A glutamate on one strand of the large ribosomal subunit protein uL24, from Alkaliphilus oremlandii, stands out at this binding site because the starting miniprotein gathers a cluster of positive side chains around it. All structures and outcomes here come from computer prediction, and real binding may differ.

Target sequence: MHVKKGDTVVVITGKDKGKKGKVLQVLPKKNRVIVEGVAMVTKHQKPNQQMQQGGRIEQEAAIDASNVMIWDKKANQGVRVGYKLENGKKVRVSKKTGEVID

Starting binder: SEREEAEEFLRLLREFLRKAKTIEEARKYVKEMVKVIEKAEDMFSRLGISRAVFKRLLEKGDLERLRNQVRYSVGKLEEYLRQQ

The predicted pose of the binder on its target:
Amino acid sequence: MHVKKGDTVVVITGKDKGKKGKVLQVLPKKNRVIVEGVAMVTKHQKPNQQMQQGGRIEQEAAIDASNVMIWDKKANQGVRVGYKLENGKKVRVSKKTGEVID
Amino acid sequence: SEREEAEEFLRLLREFLRKAKTIEEARKYVKEMVKVIEKAEDMFSRLGISRAVFKRLLEKGDLERLRNQVRYSVGKLEEYLRQQ
């Protein structure tokens, strides 16, 4: 996947287009991500040992990773991800600025 | 340490539940919650605790939903600390 946990991304399509947030979690097998503040849903939490009363809570739903781009703060825009070798290791770079993302 | 930040956050959430009676009072607590989350972003991310959720509920003015979210987060932190 072109994004990792902790990256700042921008949503490029859908209802949340233009929103920026940190990647909270990646789901590699499904090519999905959970991004802070994006795709907010309400879930009814059943009583359990963590929360005896239960109740309605809010959380981010997973979205397709293709719906986000890395936010390049220097370029002030979403950018595509390239790769280059650095000390024998493949690292991610911004295709706009060449900056190492990793 | 992550344990220290978890304990600080838990104290803050419990104080919120005891003392914040209006949405305006809750605003002060949410500001402090955000600061603590920023000190240990990896841990809070693993726990599924998001700044955006608290800020959103505060902006909606929905104190009851905000209190529910805080109770849920207390449970997450208590479990985390029990496993440490």

That glutamate is the target's E58, which forms salt bridges with binder R56, K60 and R65. The binder reaches the target through helices 3, 4 and 5. Each trial makes swaps in the parent, the best design so far, and is compared with it.

The first trial changes A to Y at position 52 and V to R at position 53, in helix 4, and scores below the parent. The tyrosine extends alanine's contact with target E36 to G37, while the arginine gives up valine's hold on target M40 and pairs with E60. Binder S45 and R51 lose hydrogen bonds to the target's backbone or side chains, which may outweigh the new salt bridge.

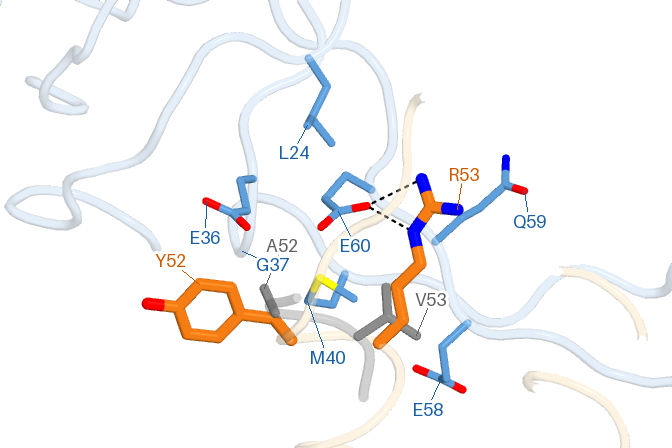
The swaps at positions 52 and 53 near target E36, M40 and E60, with old side chains gray, new ones orange and target residues blue. In every panel, a dashed line is a polar contact in that particular model; a bond that most other predictions lack is treated as absent in the text.

With A to F at position 52 and R to D at position 65, predicted binding is weaker. In helix 5, the aspartate turns a repulsion from target R56 into a salt bridge but forfeits the one to E58. The phenylalanine reaches target G37 and M40 as binder V53 loses M40, so the ring may be displacing a useful neighbor.

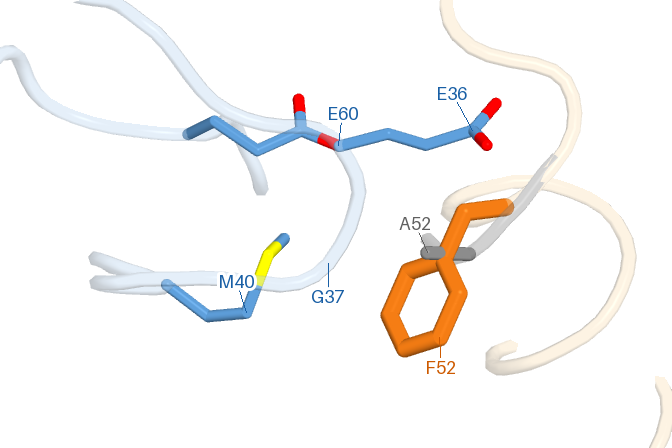
A to F at position 52, with target E36, G37 and M40.

Swapping S to L at position 45 and L to E at position 57 is predicted to weaken binding. The new leucine in helix 3 replaces a hydrogen bond to target L24's backbone with packing against L24 and Q25. Position 57 loses its contact with target E58, plausibly through repulsion between glutamates. The binder shifts, and its V53 and R56 leave target M40.

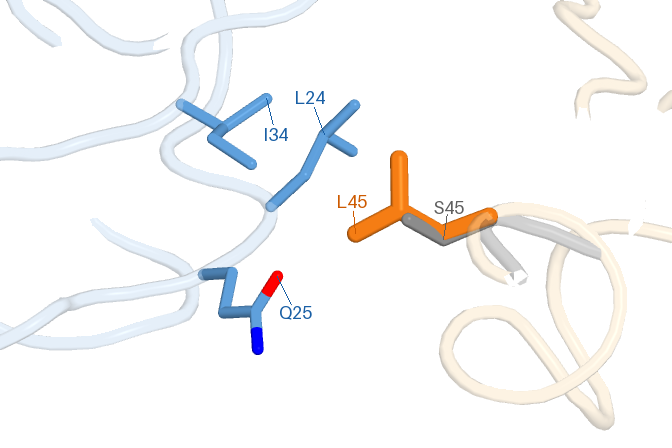
S to L at position 45 near target L24 and Q25, with the old binder laid onto the new pose.

Next, R to Y at position 51 and Y to L at position 72 come out far behind in the prediction. The parent's R51 holds target E36 by a salt bridge and a backbone hydrogen bond, and its Y72 lies against target Q45, M51 and I57. The variant cannot be placed reliably, so the cost of losing the charge cannot be separated from that of losing the broad ring.

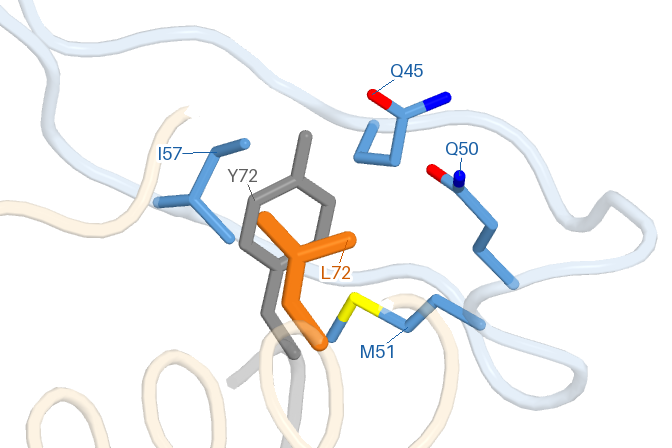
Y to L at position 72, with target Q45, M51 and I57.

G to R at position 75 and E to Q at position 79 leave predicted binding about the same. Both original residues, late in helix 5, only graze target Q50. The arginine brushes target M51 and the glutamine makes no lasting contact, so little is gained or lost.

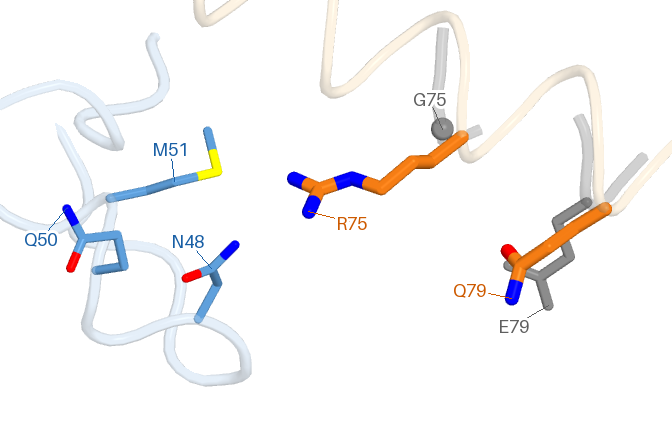
The swaps at positions 75 and 79, with target Q50 and M51.

A design with S to R at position 45 and R to F at position 51 scores far below the parent. Its placement is uncertain, leaving the new contacts unknown. The small serine that bonds to target L24 becomes bulky, and the positive partner of target E36 is again removed. Either could be responsible.

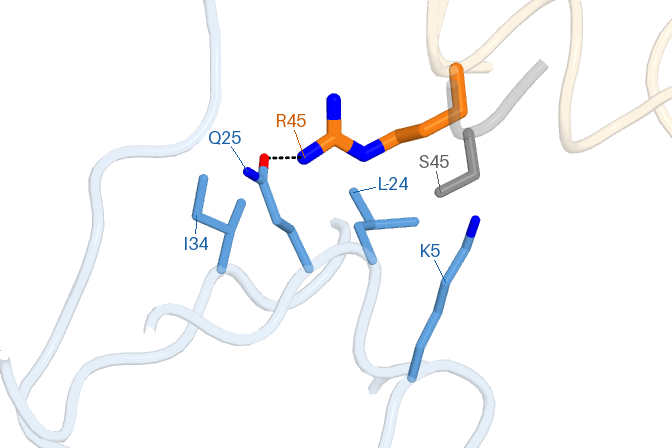
S to R at position 45, with target K5, L24 and Q25.

Changing G to F at position 75 and K to R at position 76 gives weaker predicted binding. The phenylalanine presses against target Q50, which the glycine hardly reaches, while the arginine loses lysine's faint contact there. Binder N68 gains a hydrogen bond to target R56's backbone. These contacts do not explain the decline.

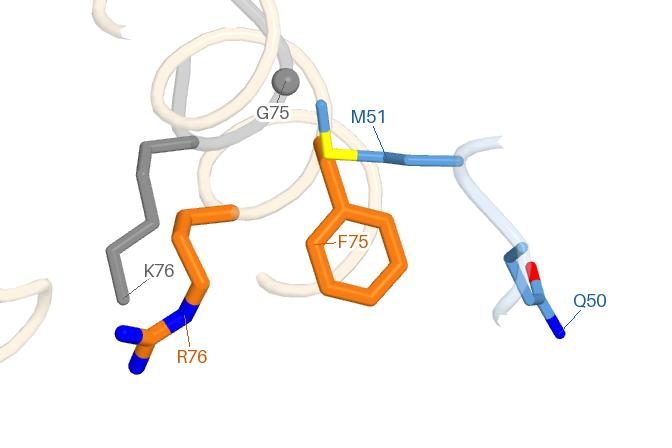
The swaps at positions 75 and 76, with target Q50 and M51.

After A to G at position 52 and Q to E at position 69, the binder is predicted to bind much more weakly. No dependable arrangement emerges. The parent's Q69 rests against target I57 and hydrogen-bonds to E58's backbone. Glutamate lacks the amide's hydrogen-bond donor and brings negative charge near E58, while glycine removes the methyl group touching target E36 and may loosen helix 4.

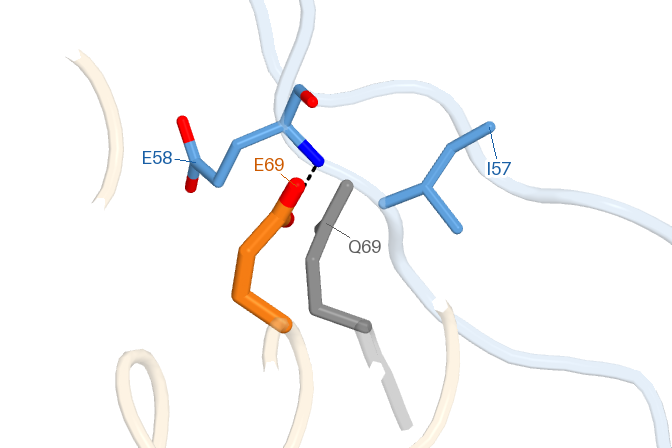
Q to E at position 69, with target I57 and E58.

The pair S to I at position 50 and R to Y at position 71 also falls far behind in the prediction. Binder S50, in the loop before helix 4, hydrogen-bonds to target E60, which isoleucine's side chain cannot do. Binder R71 only skims target M51 and Q53. That makes the serine the likelier loss, though the variant's position is too uncertain to tell.

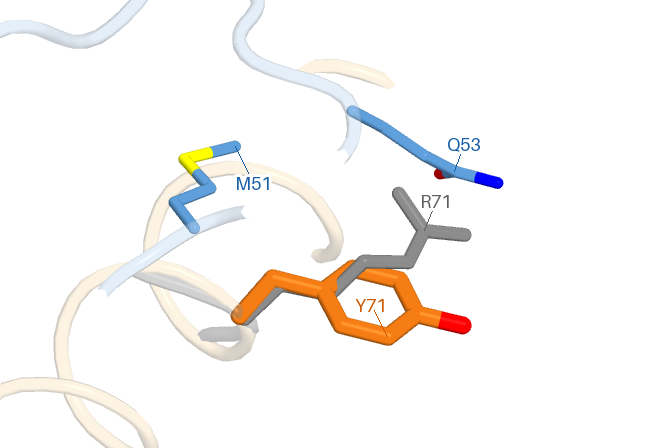
R to Y at position 71 near target M51 and Q53, with the variant laid onto the parent's pose.

R to M at position 51 and R to V at position 56 are predicted to weaken binding greatly. These swaps remove helix 4's salt bridges from those positions to target E36 and E58, and shorten the side chain that lies against target M40. The prediction finds no convincing fit, consistent with this acidic surface needing positive partners.

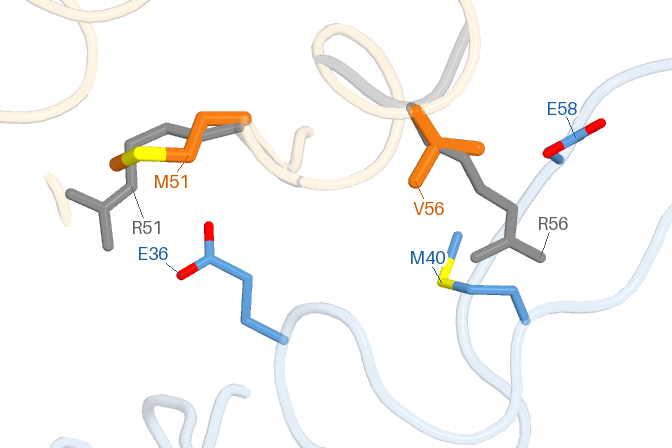
The swaps at positions 51 and 56 near target E36, M40 and E58, with the variant laid onto the parent's pose.

With R to K at position 51 and R to G at position 65, the design scores above the parent and takes its place. The lysine stays against target E36 and keeps the positive charge, though without arginine's salt bridge or backbone hydrogen bond. The glycine makes no steady contact, giving up the bridge to target E58 but also ending the repulsion from target R56. That relief may be the benefit, since binder R56 and K60 still pair with E58.

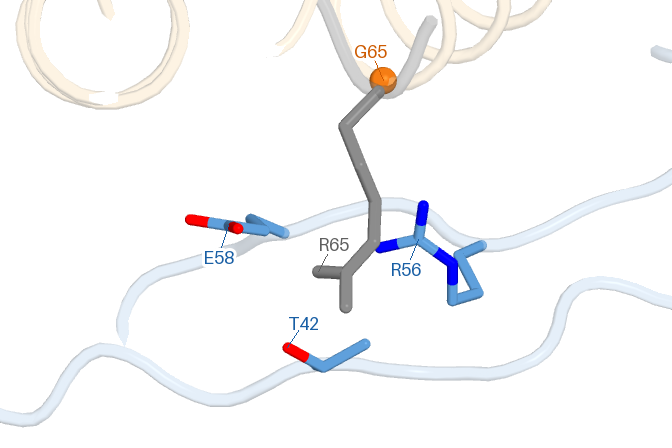
R to G at position 65, with target R56 and E58.

Against this new parent, Y to M at position 72 and G to Y at position 75 come out behind in the prediction. The methionine keeps the old ring's contacts with target Q45, M51 and I57, and the new tyrosine meets Q50, but binder Q69 slips off target I57. A flexible chain may support this patch less well than a flat ring.

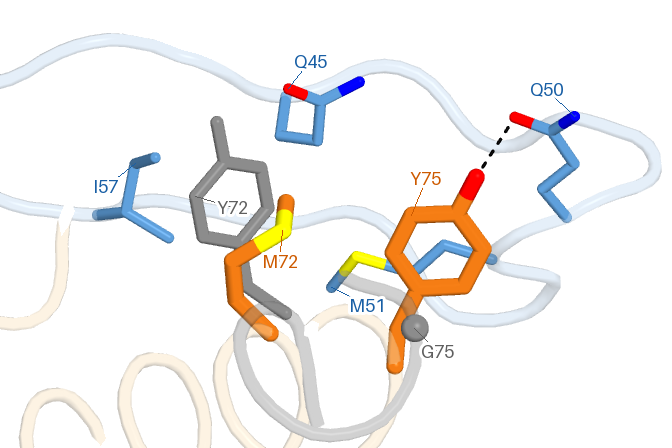
The swaps at positions 72 and 75, with target Q45, Q50, M51 and I57.

Combining V to L at position 53 with Y to M at position 72 makes predicted binding much weaker. The leucine keeps target E58 but trades M40 for Q59, and target I57 loses contact with both binder M72 and Q69. Losing this nonpolar packing in separate places probably explains the drop.

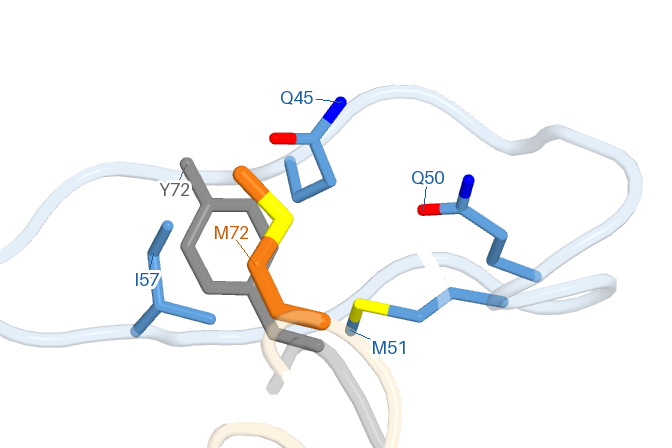
Y to M at position 72, with target Q45, M51 and I57.

Q to H at position 69 and G to E at position 75 score far below the parent. The variant has no trustworthy placement. Histidine's rigid ring may be unable to reproduce glutamine's bond to target E58's backbone, although the new charge near target Q50 could also contribute.

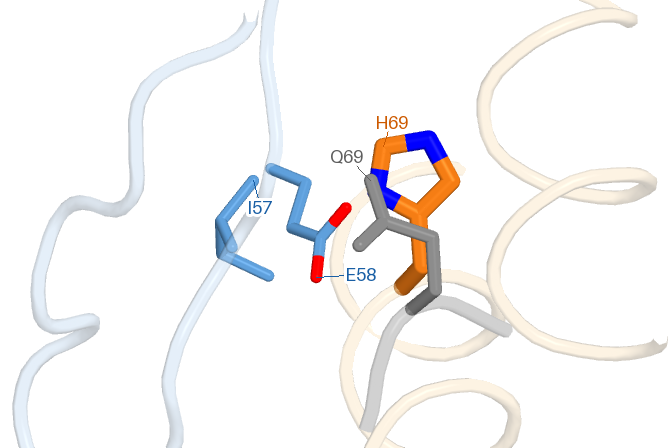
Q to H at position 69, with target I57 and E58.

Predicted binding is much weaker with K to E at position 76 and E to A at position 79. In this parent, binder E79 hydrogen-bonds to target Q50, a link alanine cannot make. Position 76 has no steady contact before or after, and binder E41 ends up near the like-charged target E36. These modest changes only partly account for so large a fall.

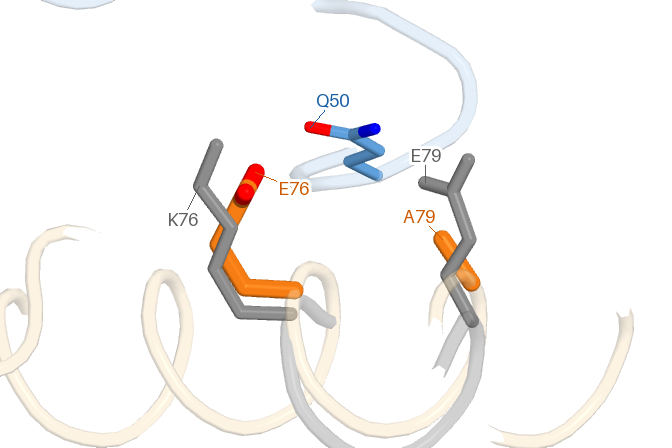
The swaps at positions 76 and 79, with target Q50.

The trial with F to M at position 44 and G to L at position 48 is predicted to bind more tightly and becomes the parent. Position 44, in helix 3, has no steady target contact either way. In the following loop, leucine settles against target L24 and I34, which glycine leaves untouched. Binder S45 exchanges its bond to L24's backbone for packing there and hydrogen bonds with target K5 and Q25. Covering the nonpolar patch is the likely gain, though neither swap is tried alone.

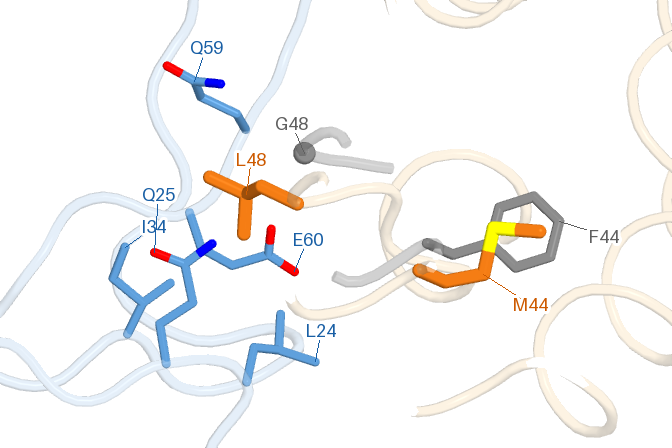
The swaps at positions 44 and 48, with target L24, Q25 and I34.

K to R at position 51 and R to E at position 71 score level with the parent, which is kept. The arginine restores the salt bridge and backbone hydrogen bond to target E36 but sits near the positive target K22. The glutamate loses a hydrogen bond to target Q53 and leans against M51. Gains and losses may cancel.

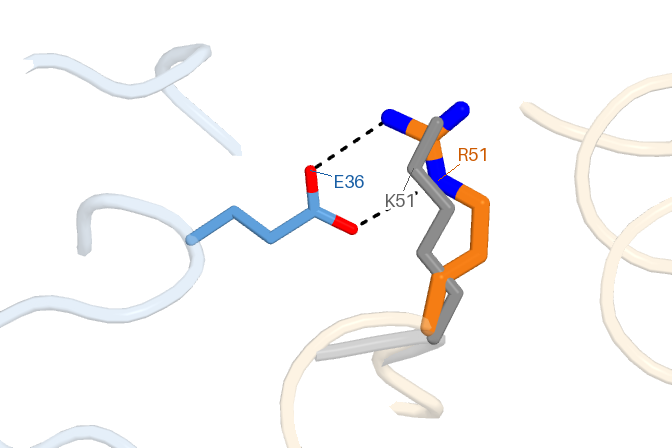
K to R at position 51, with target E36.

The best design carries M44, L48, K51 and G65. It scores far above the start, and its interface is predicted with confidence.

Final binder: SEREEAEEFLRLLREFLRKAKTIEEARKYVKEMVKVIEKAEDMMSRLLISKAVFKRLLEKGDLEGLRNQVRYSVGKLEEYLRQQ

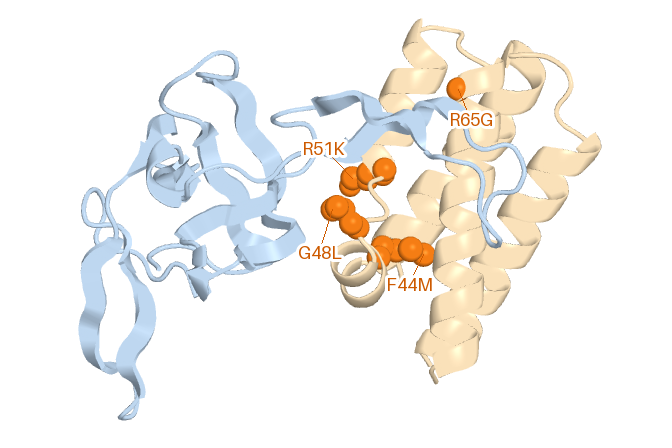
The final complex, with the target pale blue, the binder pale orange and side chains that differ from the start as orange spheres.

The predictions favor a binder that meets this target's acidic residues with positive side chains: lysine or arginine at position 51 beside E36, and R56 and K60 at E58. Binder E41 and D42 answer the target's K22 and K5. Nonpolar surfaces are best covered by leucine at position 48 against target L24 and I34, compact valine at 53 against M40, and tyrosine at 72 across Q45, M51 and I57. Favored polar links come from serines at binder positions 45 and 50, glutamine at 69 for the target's backbone, and possibly glutamate at 79.

Because the swaps come in pairs, the cautions are inferences. The predictions lean against aromatic rings at binder positions 52 and 75, uncharged residues at 51, acids at 57 and 69 near target E58, and arginine at 65, where pairing with E58 also means crowding the target's R56.